Redesigning a minibinder against a cadherin domain of human Protocadherin Fat 4

A proline sits in a surface loop of this Protocadherin Fat 4 domain, forming a small nonpolar patch with a nearby valine and methionine. We follow a 94-residue minibinder at this site, making each new design from the best design so far. All structures and binding outcomes here are computed predictions, not measurements.

Target sequence: NSTNYTFYFEEEQRAGSFVGKVSAVDKDFGPNGEVRYSFEMVQPDFELHAISGEITNTHQFDRESLMRRRGTAVFSFTVIATDQGIPQPLKDQATVHVYMKDINDNAPKF

Starting binder: GKYVMPDDKDKGSPWTVEFDDDEELVEVYYDGNLVYEKYLSDIDEDAYNYLDIITVGGKEYQILIDLYPDDKYDLAINVYLPDENKTLKFYYKN

Here is the predicted structure of the unmutated complex.
Amino acid sequence: NSTNYTFYFEEEQRAGSFVGKVSAVDKDFGPNGEVRYSFEMVQPDFELHAISGEITNTHQFDRESLMRRRGTAVFSFTVIATDQGIPQPLKDQATVHVYMKDINDNAPKF
Amino acid sequence: GKYVMPDDKDKGSPWTVEFDDDEELVEVYYDGNLVYEKYLSDIDEDAYNYLDIITVGGKEYQILIDLYPDDKYDLAINVYLPDENKTLKFYYKN
């Protein structure tokens, strides 16, 4: 586990492709060590599986379009891990950076 | 004119979004009731999105106005459903 994650993700991947995985460990390894993951703020470009911590894309990305429209091809966001602890749940957070890589085009030419 | 923005995936959702392109006004409805409105002119001109948090029925939801969603659309409105960890997406093209 970590408080800062960096993932590299190739552009043009179909929706539902694996981007990366976050993992938090409950400091108390007792029977209530289950952790649930959520975004702190809405991230329309990604989905986060609440149980597994896996992150997938929601649509194909175009790195040049991101640079043109937003000025950046890096996504940065916070994820929250919440345990089901008793007497009350505890939370922790981590920062995630997703760097968009150019798809490599080395096709031969005539 | 005022346009109902199409939802890309979630048939039967209680959420609908309308955009008035003359007023540049976004209106978000839950079960037919207006729960959020925002004039795009009120958003900082340097921003590429704008986020608000609203409460409907005692639950918090996030409304993200995406001014640069991709090359195909001019505007996207995203409604985040935290209990489901799911985002509903609504699109507009002029």
């Amino acid at each position: 586990n970590s408080t800062n994650y960096t993932f590299y993700f190739e552009e043009e991947q179909r929706a539902g492709s694996f981007v990366g995985k976050v993992s938090a460990v409950d400091k108390d390894f007792g029977p209530n060590g289950e952790v649930r993951y959520s975004f702190e703020m809405v991230q329309p470009d990604f989905e986060l599986h609440a149980i597994s911590g896996e992150i997938t894309n929601t649509h194909q990305f175009d790195r040049e379009s991101l640079m043109r429209r937003r000025g950046t091809a890096v996504f940065s966001f916070t994820v929250i891990a919440t345990d089901q602890g008793i007497p009350q749940p505890l939370k922790d957070q981590a920062t995630v950076h997703v760097y968009m890589k150019d798809i490599n085009d080395n096709a031969p030419k005539f | 004119g005022k346009y109902v923005m199409p939802d890309d995936k979630d048939k039967g959702s209680p959420w609908t979004v309308e955009f008035d392109d003359d007023e540049e006004l976004v209106e978000v409805y839950y079960d037919g009731n207006l729960v959020y409105e925002k004039y795009l002119s009120d958003i900082d001109e340097d921003a590429y999105n704008y986020l608000d948090i609203i409460t409907v029925g005692g639950k918090e939801y996030q409304i993200l106005i995406d001014l640069y969603p991709d090359d195909k659309y001019d505007l996207a409105i995203n409604v985040y459903l935290p209990d489901e960890n799911k985002t509903l997406k609504f699109y507009y093209k002029n």

The patch consists of target M41, V42 and P44. At the start, binder L51 and Q62 lie against M41; L64, Y80 and T87 against V42; and L64, N78 and K89 against P44. The binder also hydrogen-bonds to the target's backbone: Q62 to E40 and V42, N85 to L48, and K89 to P44. Binder Y48, D66, Y68 and D70 meet a target helix bearing R69 and R70. All substitutions are in the binder.

Design 1. Y80K+N85K+K89Y replaces three strand residues: Y80 touches target V42, N85 bonds to L48, and K89 to P44 and T58. Predicted affinity falls, and the starting binder stays. The variant cannot be placed reliably on the target. Lost hydrogen bonds are a plausible cause, but the three effects cannot be separated.

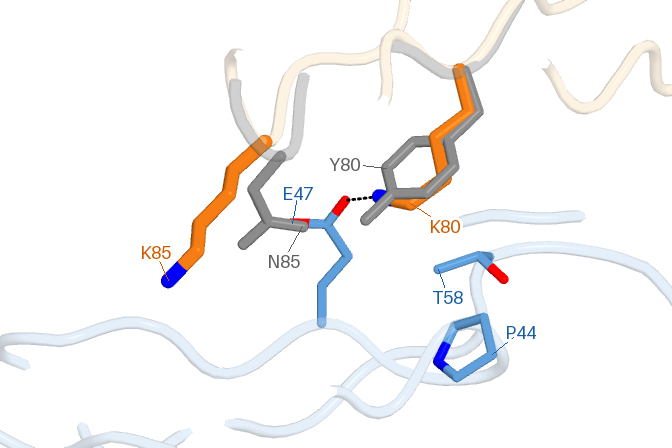
Y80K and N85K near target P44, E47 and T58, with the old binder laid onto the new pose (old side chains gray, new ones orange, target residues blue). The close-ups each come from a single predicted structure, whose polar contacts are dashed; a bond that most other predictions lack is treated as absent in the text.

Design 2. N85F puts an aromatic ring in place of the strand 7 amide that bonds to the backbone of target L48. The predicted effect on binding is neutral, so N85 stays. The phenylalanine rests against target R36 and S38, and this packing may make up for the lost hydrogen bond.

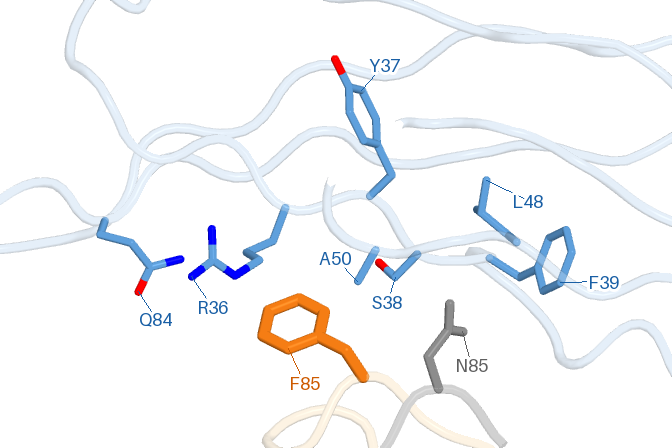
N85F among target R36, Y37, S38, F39 and L48.

Design 3. E45D shortens an acidic loop residue that has no lasting contact with the target. The variant is predicted to bind no differently and is not kept. D45 makes no contact either and preserves the charge. Elsewhere, binder Y48 and Y68 gain contacts around target R70, while Q62 and N85 lose some of theirs.

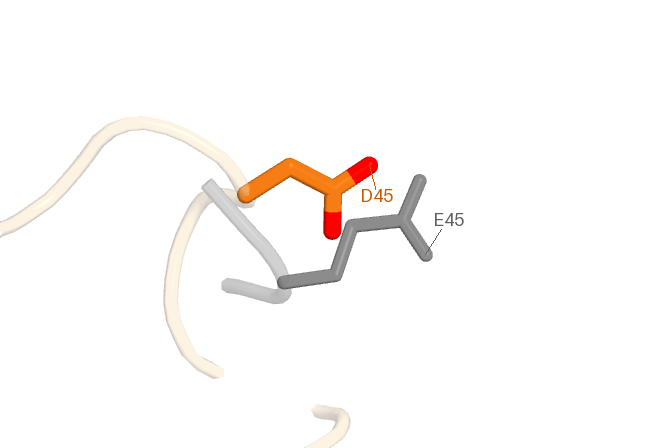
E45D, with no target residue close enough to draw.

Design 4. K2Y changes a loop lysine near the binder's N-terminus that does not engage the target. With it in place, the modeled binder underperforms the best design so far, and K2 stays. The variant's position on the target is uncertain, and the contacts do not explain the loss.

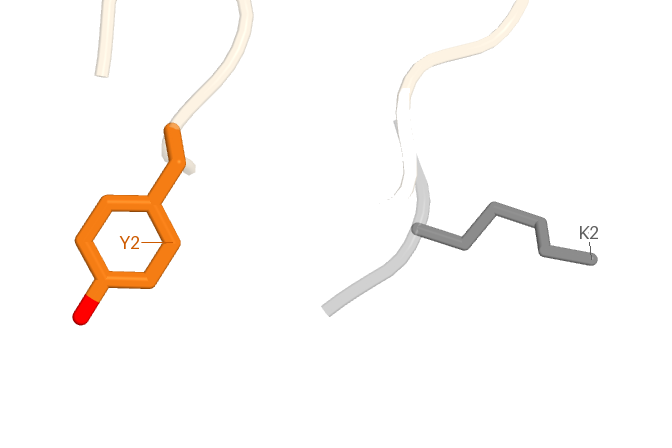
K2Y, with the old binder laid onto the new pose and no target residue nearby.

Design 5. K11Y+A47D+L67F alters three loop residues, none in steady contact with the target. The modeled complex is stabilized, and all three substitutions are carried forward. The new side chains do not engage the target either. The benefit may be indirect, through loop shape or overall charge, and cannot be assigned to any one of them.

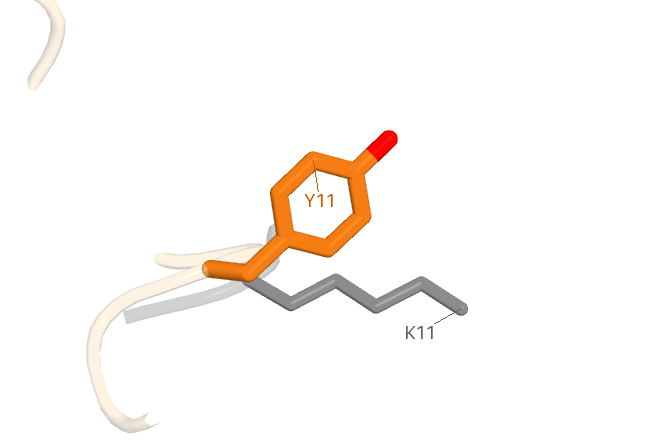
K11Y, with no target residue within drawing range.

Design 6. K72D reverses the charge of a loop residue with no regular target partner. Predicted affinity holds steady, and K72 is retained. The aspartate also finds no partner. Binder K89 loses its packing against target P44 and its bond to T58, while D70 and Y80 gain contacts with target R69 and F39, perhaps in compensation.

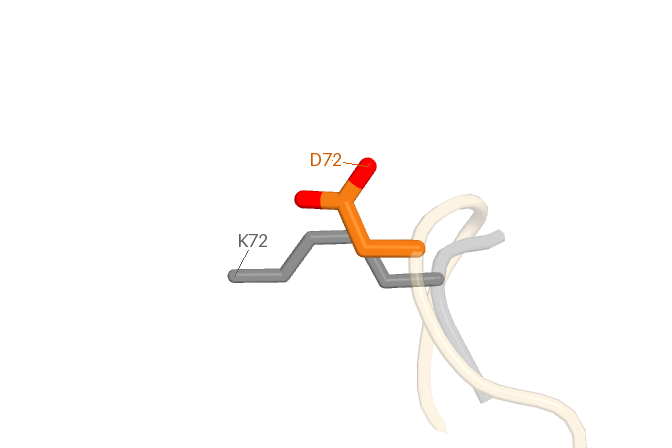
K72D, with no target residue nearby.

Design 7. N85K replaces an asparagine that now bonds to the backbone of target Y37 and L48 and touches S38. The predicted effect is strongly detrimental, and the substitution is dropped. No dependable binding mode emerges. Since phenylalanine is tolerated here in design 2, losing the amide is probably not the whole cause. Lysine may fail to supply replacement packing while bringing a positive charge near target R36.

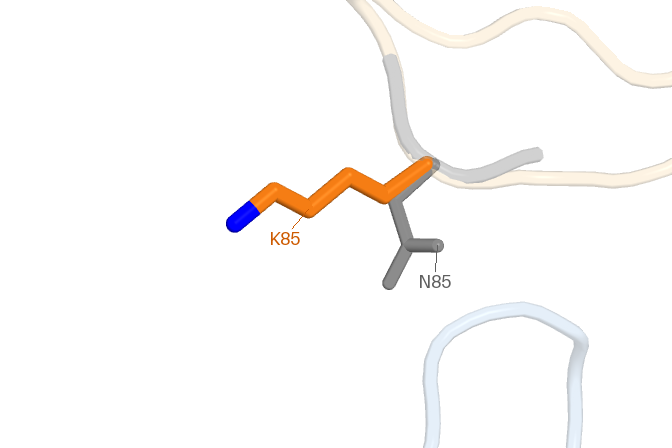
N85K, with the old binder laid onto the new pose and no target residue in range.

Design 8. P82K replaces a proline in the loop between strands 6 and 7, where it makes no persistent target contact. The variant is predicted to bind better and becomes the best design so far. K82 only grazes target S38, F39 and E40. The gain may therefore come from removing proline, which restricts the backbone and could keep the neighboring Y80 and N85 from settling against the target.

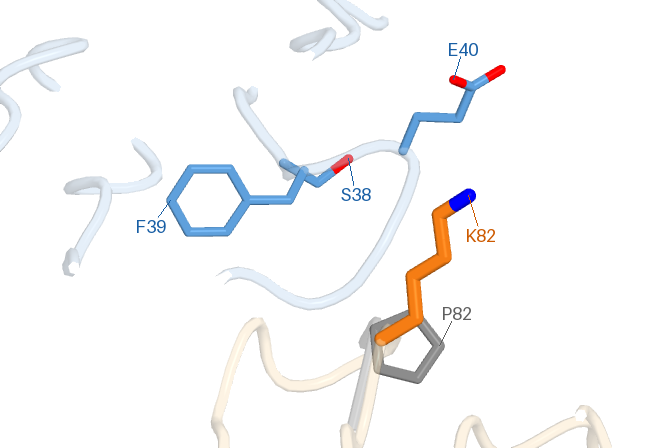
P82K beside target S38, F39 and E40.

Design 9. K82N exchanges that lysine, with its light touch on target S38 through E40, for a shorter, neutral residue. The modeled binder appears to match the best design so far, so K82 stays. N82 has no steady target contact, which supports the idea that the absence of proline matters more than lysine's charge or reach.

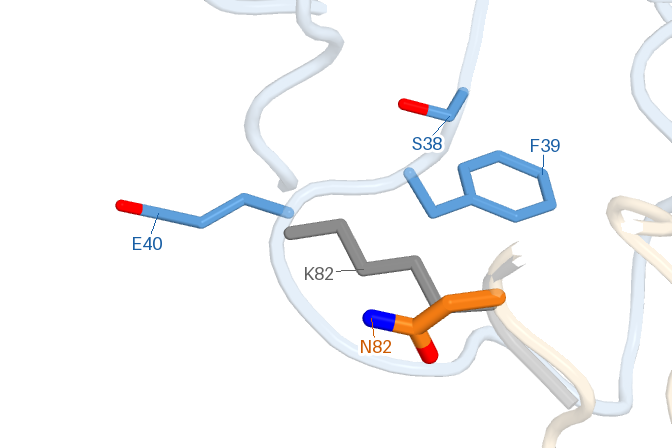
K82N beside target S38, F39 and E40.

Design 10. G1N+Y73D+K82P changes two loop residues without target contacts and puts proline back where K82 brushes target S38 through E40. The modeled complex is greatly destabilized, and the set is discarded. Its geometry is too uncertain to read contacts from. Design 8 suggests that proline contributes, though G1N or Y73D may add to the damage.

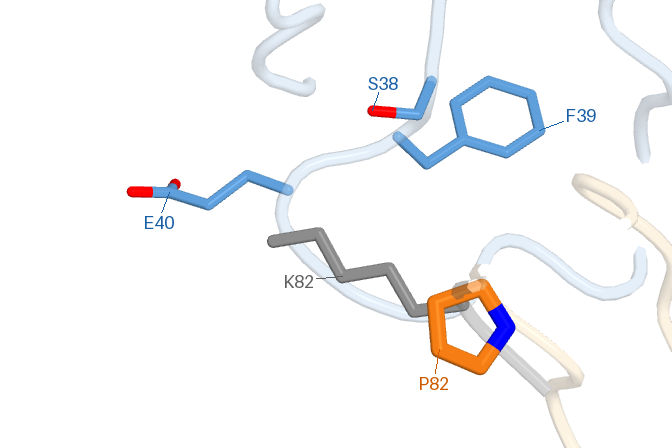
K82P beside target S38, F39 and E40.

Design 11. K9S+Y80V+K89M replaces three contacting residues. K9 forms a salt bridge with target E47, Y80 bonds to the F39 backbone and lies against V42, and K89 bonds to P44 and T58. Predicted affinity falls sharply, and none is kept. The binder finds no convincing placement. Valine and methionine side chains cannot donate hydrogen bonds, and serine cannot form a salt bridge, so several polar links probably fail together.

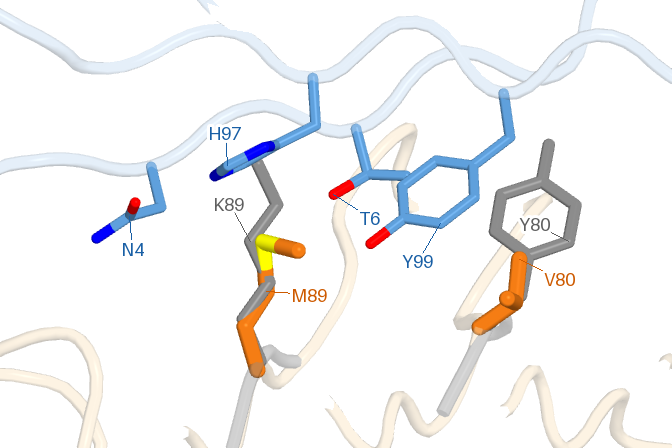
K89M and Y80V near target N4, T6, H97 and Y99, with the old binder laid onto the new pose.

Design 12. D70W+N85S+K89F changes a loop aspartate that skims target H59 and R69, along with the residues bonding to the backbone of target L48 and P44. The computed effect is severely detrimental, and the set is rejected. The new contacts cannot be trusted. Serine may be too short to stand in for N85, and phenylalanine lacks lysine's amino group, but no substitution is isolated here.

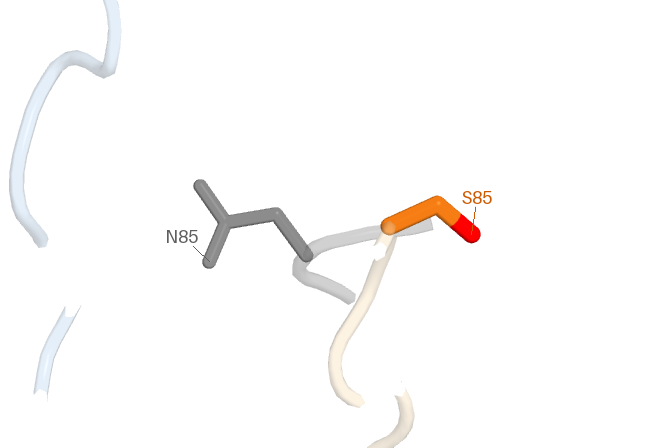
N85S, with the old binder laid onto the new pose and no target residue close by.

Design 13. E45D returns in the current background, where E45 still has no steady target partner. The variant is again predicted to bind no differently, and E45 stays. D45 remains out of contact. Binder D71 gains a salt bridge with target R68, while binder K82 approaches the like-charged target K91, changes that may be minor or may cancel.

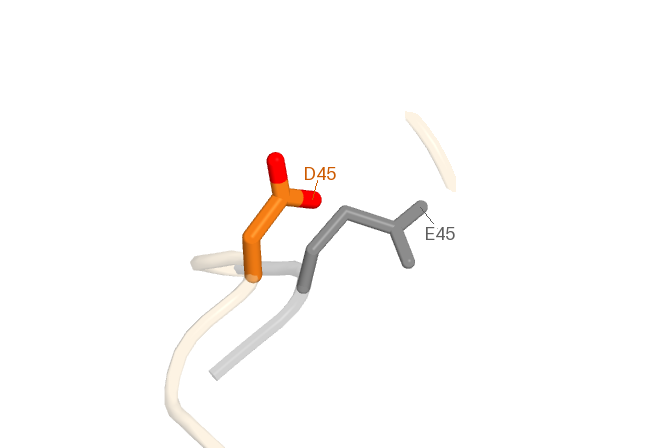
E45D, with no target residue near enough to show.

Design 14. T87L replaces a small, polar strand 7 residue that rests on target V42. With leucine in place, the binder is predicted to outbind the best design so far, and the substitution is carried forward. L87 reaches both V42 and P44 of the target. A longer nonpolar side chain probably covers this patch more fully, even though binder N78 eases away from P44. Binder D71 also leaves the like-charged target D62, which may help.

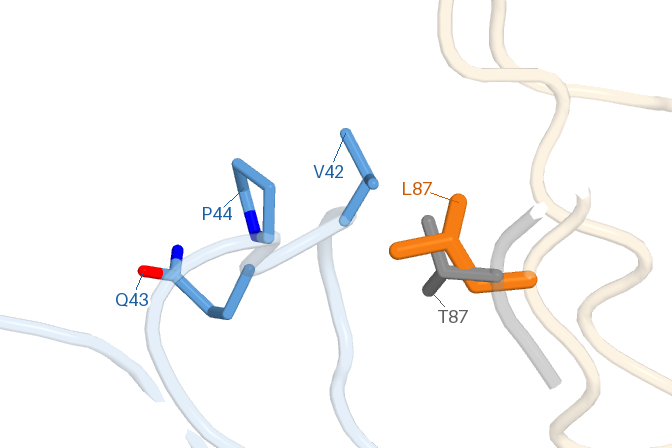
T87L beside target V42, Q43 and P44.

Design 15. N78L places leucine on strand 6, where asparagine makes only glancing contact with target V42 and P44. The modeled complex is destabilized, so N78 stays. L78 does settle against P44, but binder L87 and K89 lose their contacts with it, including the hydrogen bond from K89 to its backbone. The added leucine seems to compete with its neighbors for a surface that is already covered.

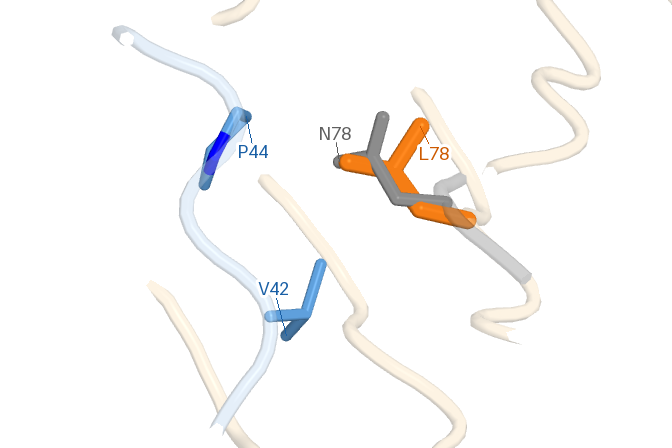
N78L beside target V42 and P44.

Design 16. K89Y, on its own, replaces the strand 7 lysine that lies along target P44 and bonds to its backbone. Predicted affinity falls steeply, and K89 is retained. Tyrosine makes both kinds of contact with P44, so the local contacts do not explain the drop. Elsewhere, binder Q62 and Y80 lose bonds to the backbone of target E40 and F39, and binder D66 nears target D45. The ring may shift the whole binder, and lysine's positive charge may be missed near that acidic residue.

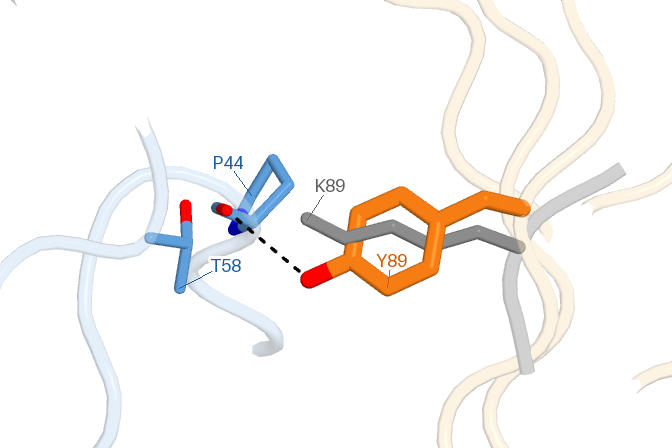
K89Y beside target P44 and T58.

The best design overall is design 14, carrying K11Y+A47D+L67F+P82K+T87L. It is predicted to bind far better than the starting binder, with moderate confidence in the modeled interface.

Final binder: GKYVMPDDKDYGSPWTVEFDDDEELVEVYYDGNLVYEKYLSDIDEDDYNYLDIITVGGKEYQILIDFYPDDKYDLAINVYLKDENKLLKFYYKN

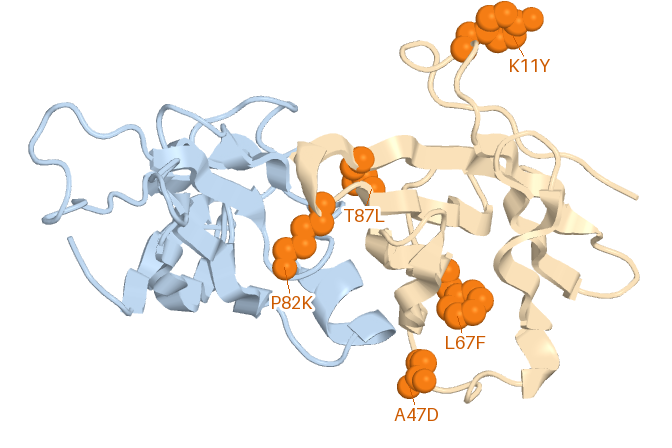
The whole final complex, with the target pale blue, the binder pale orange and side chains that differ from the start as orange spheres.

The predictions favor a binder that covers target V42 and P44 with nonpolar side chains, here L64, L87 and the ring of Y80, and surrounds them with hydrogen bonds to the target's backbone. These run from binder Q62 to E40 and V42, Y80 to F39, K82 to E40, N85 to Y37 and L48, and K89 to P44. Binder Y48 and Y68 lie against target R70 and R69, although they, like Q62 and L64, are untested by substitution.

On the binder, the models prefer leucine to threonine at 87, asparagine to leucine at 78, and lysine at 89, where every design replacing it fares worse. Position 85 accepts asparagine or phenylalanine, and position 82 lysine or asparagine. The predictions argue against proline at 82, lysine at 85, tyrosine at 89, and any extra nonpolar side chain that displaces existing contacts with target P44.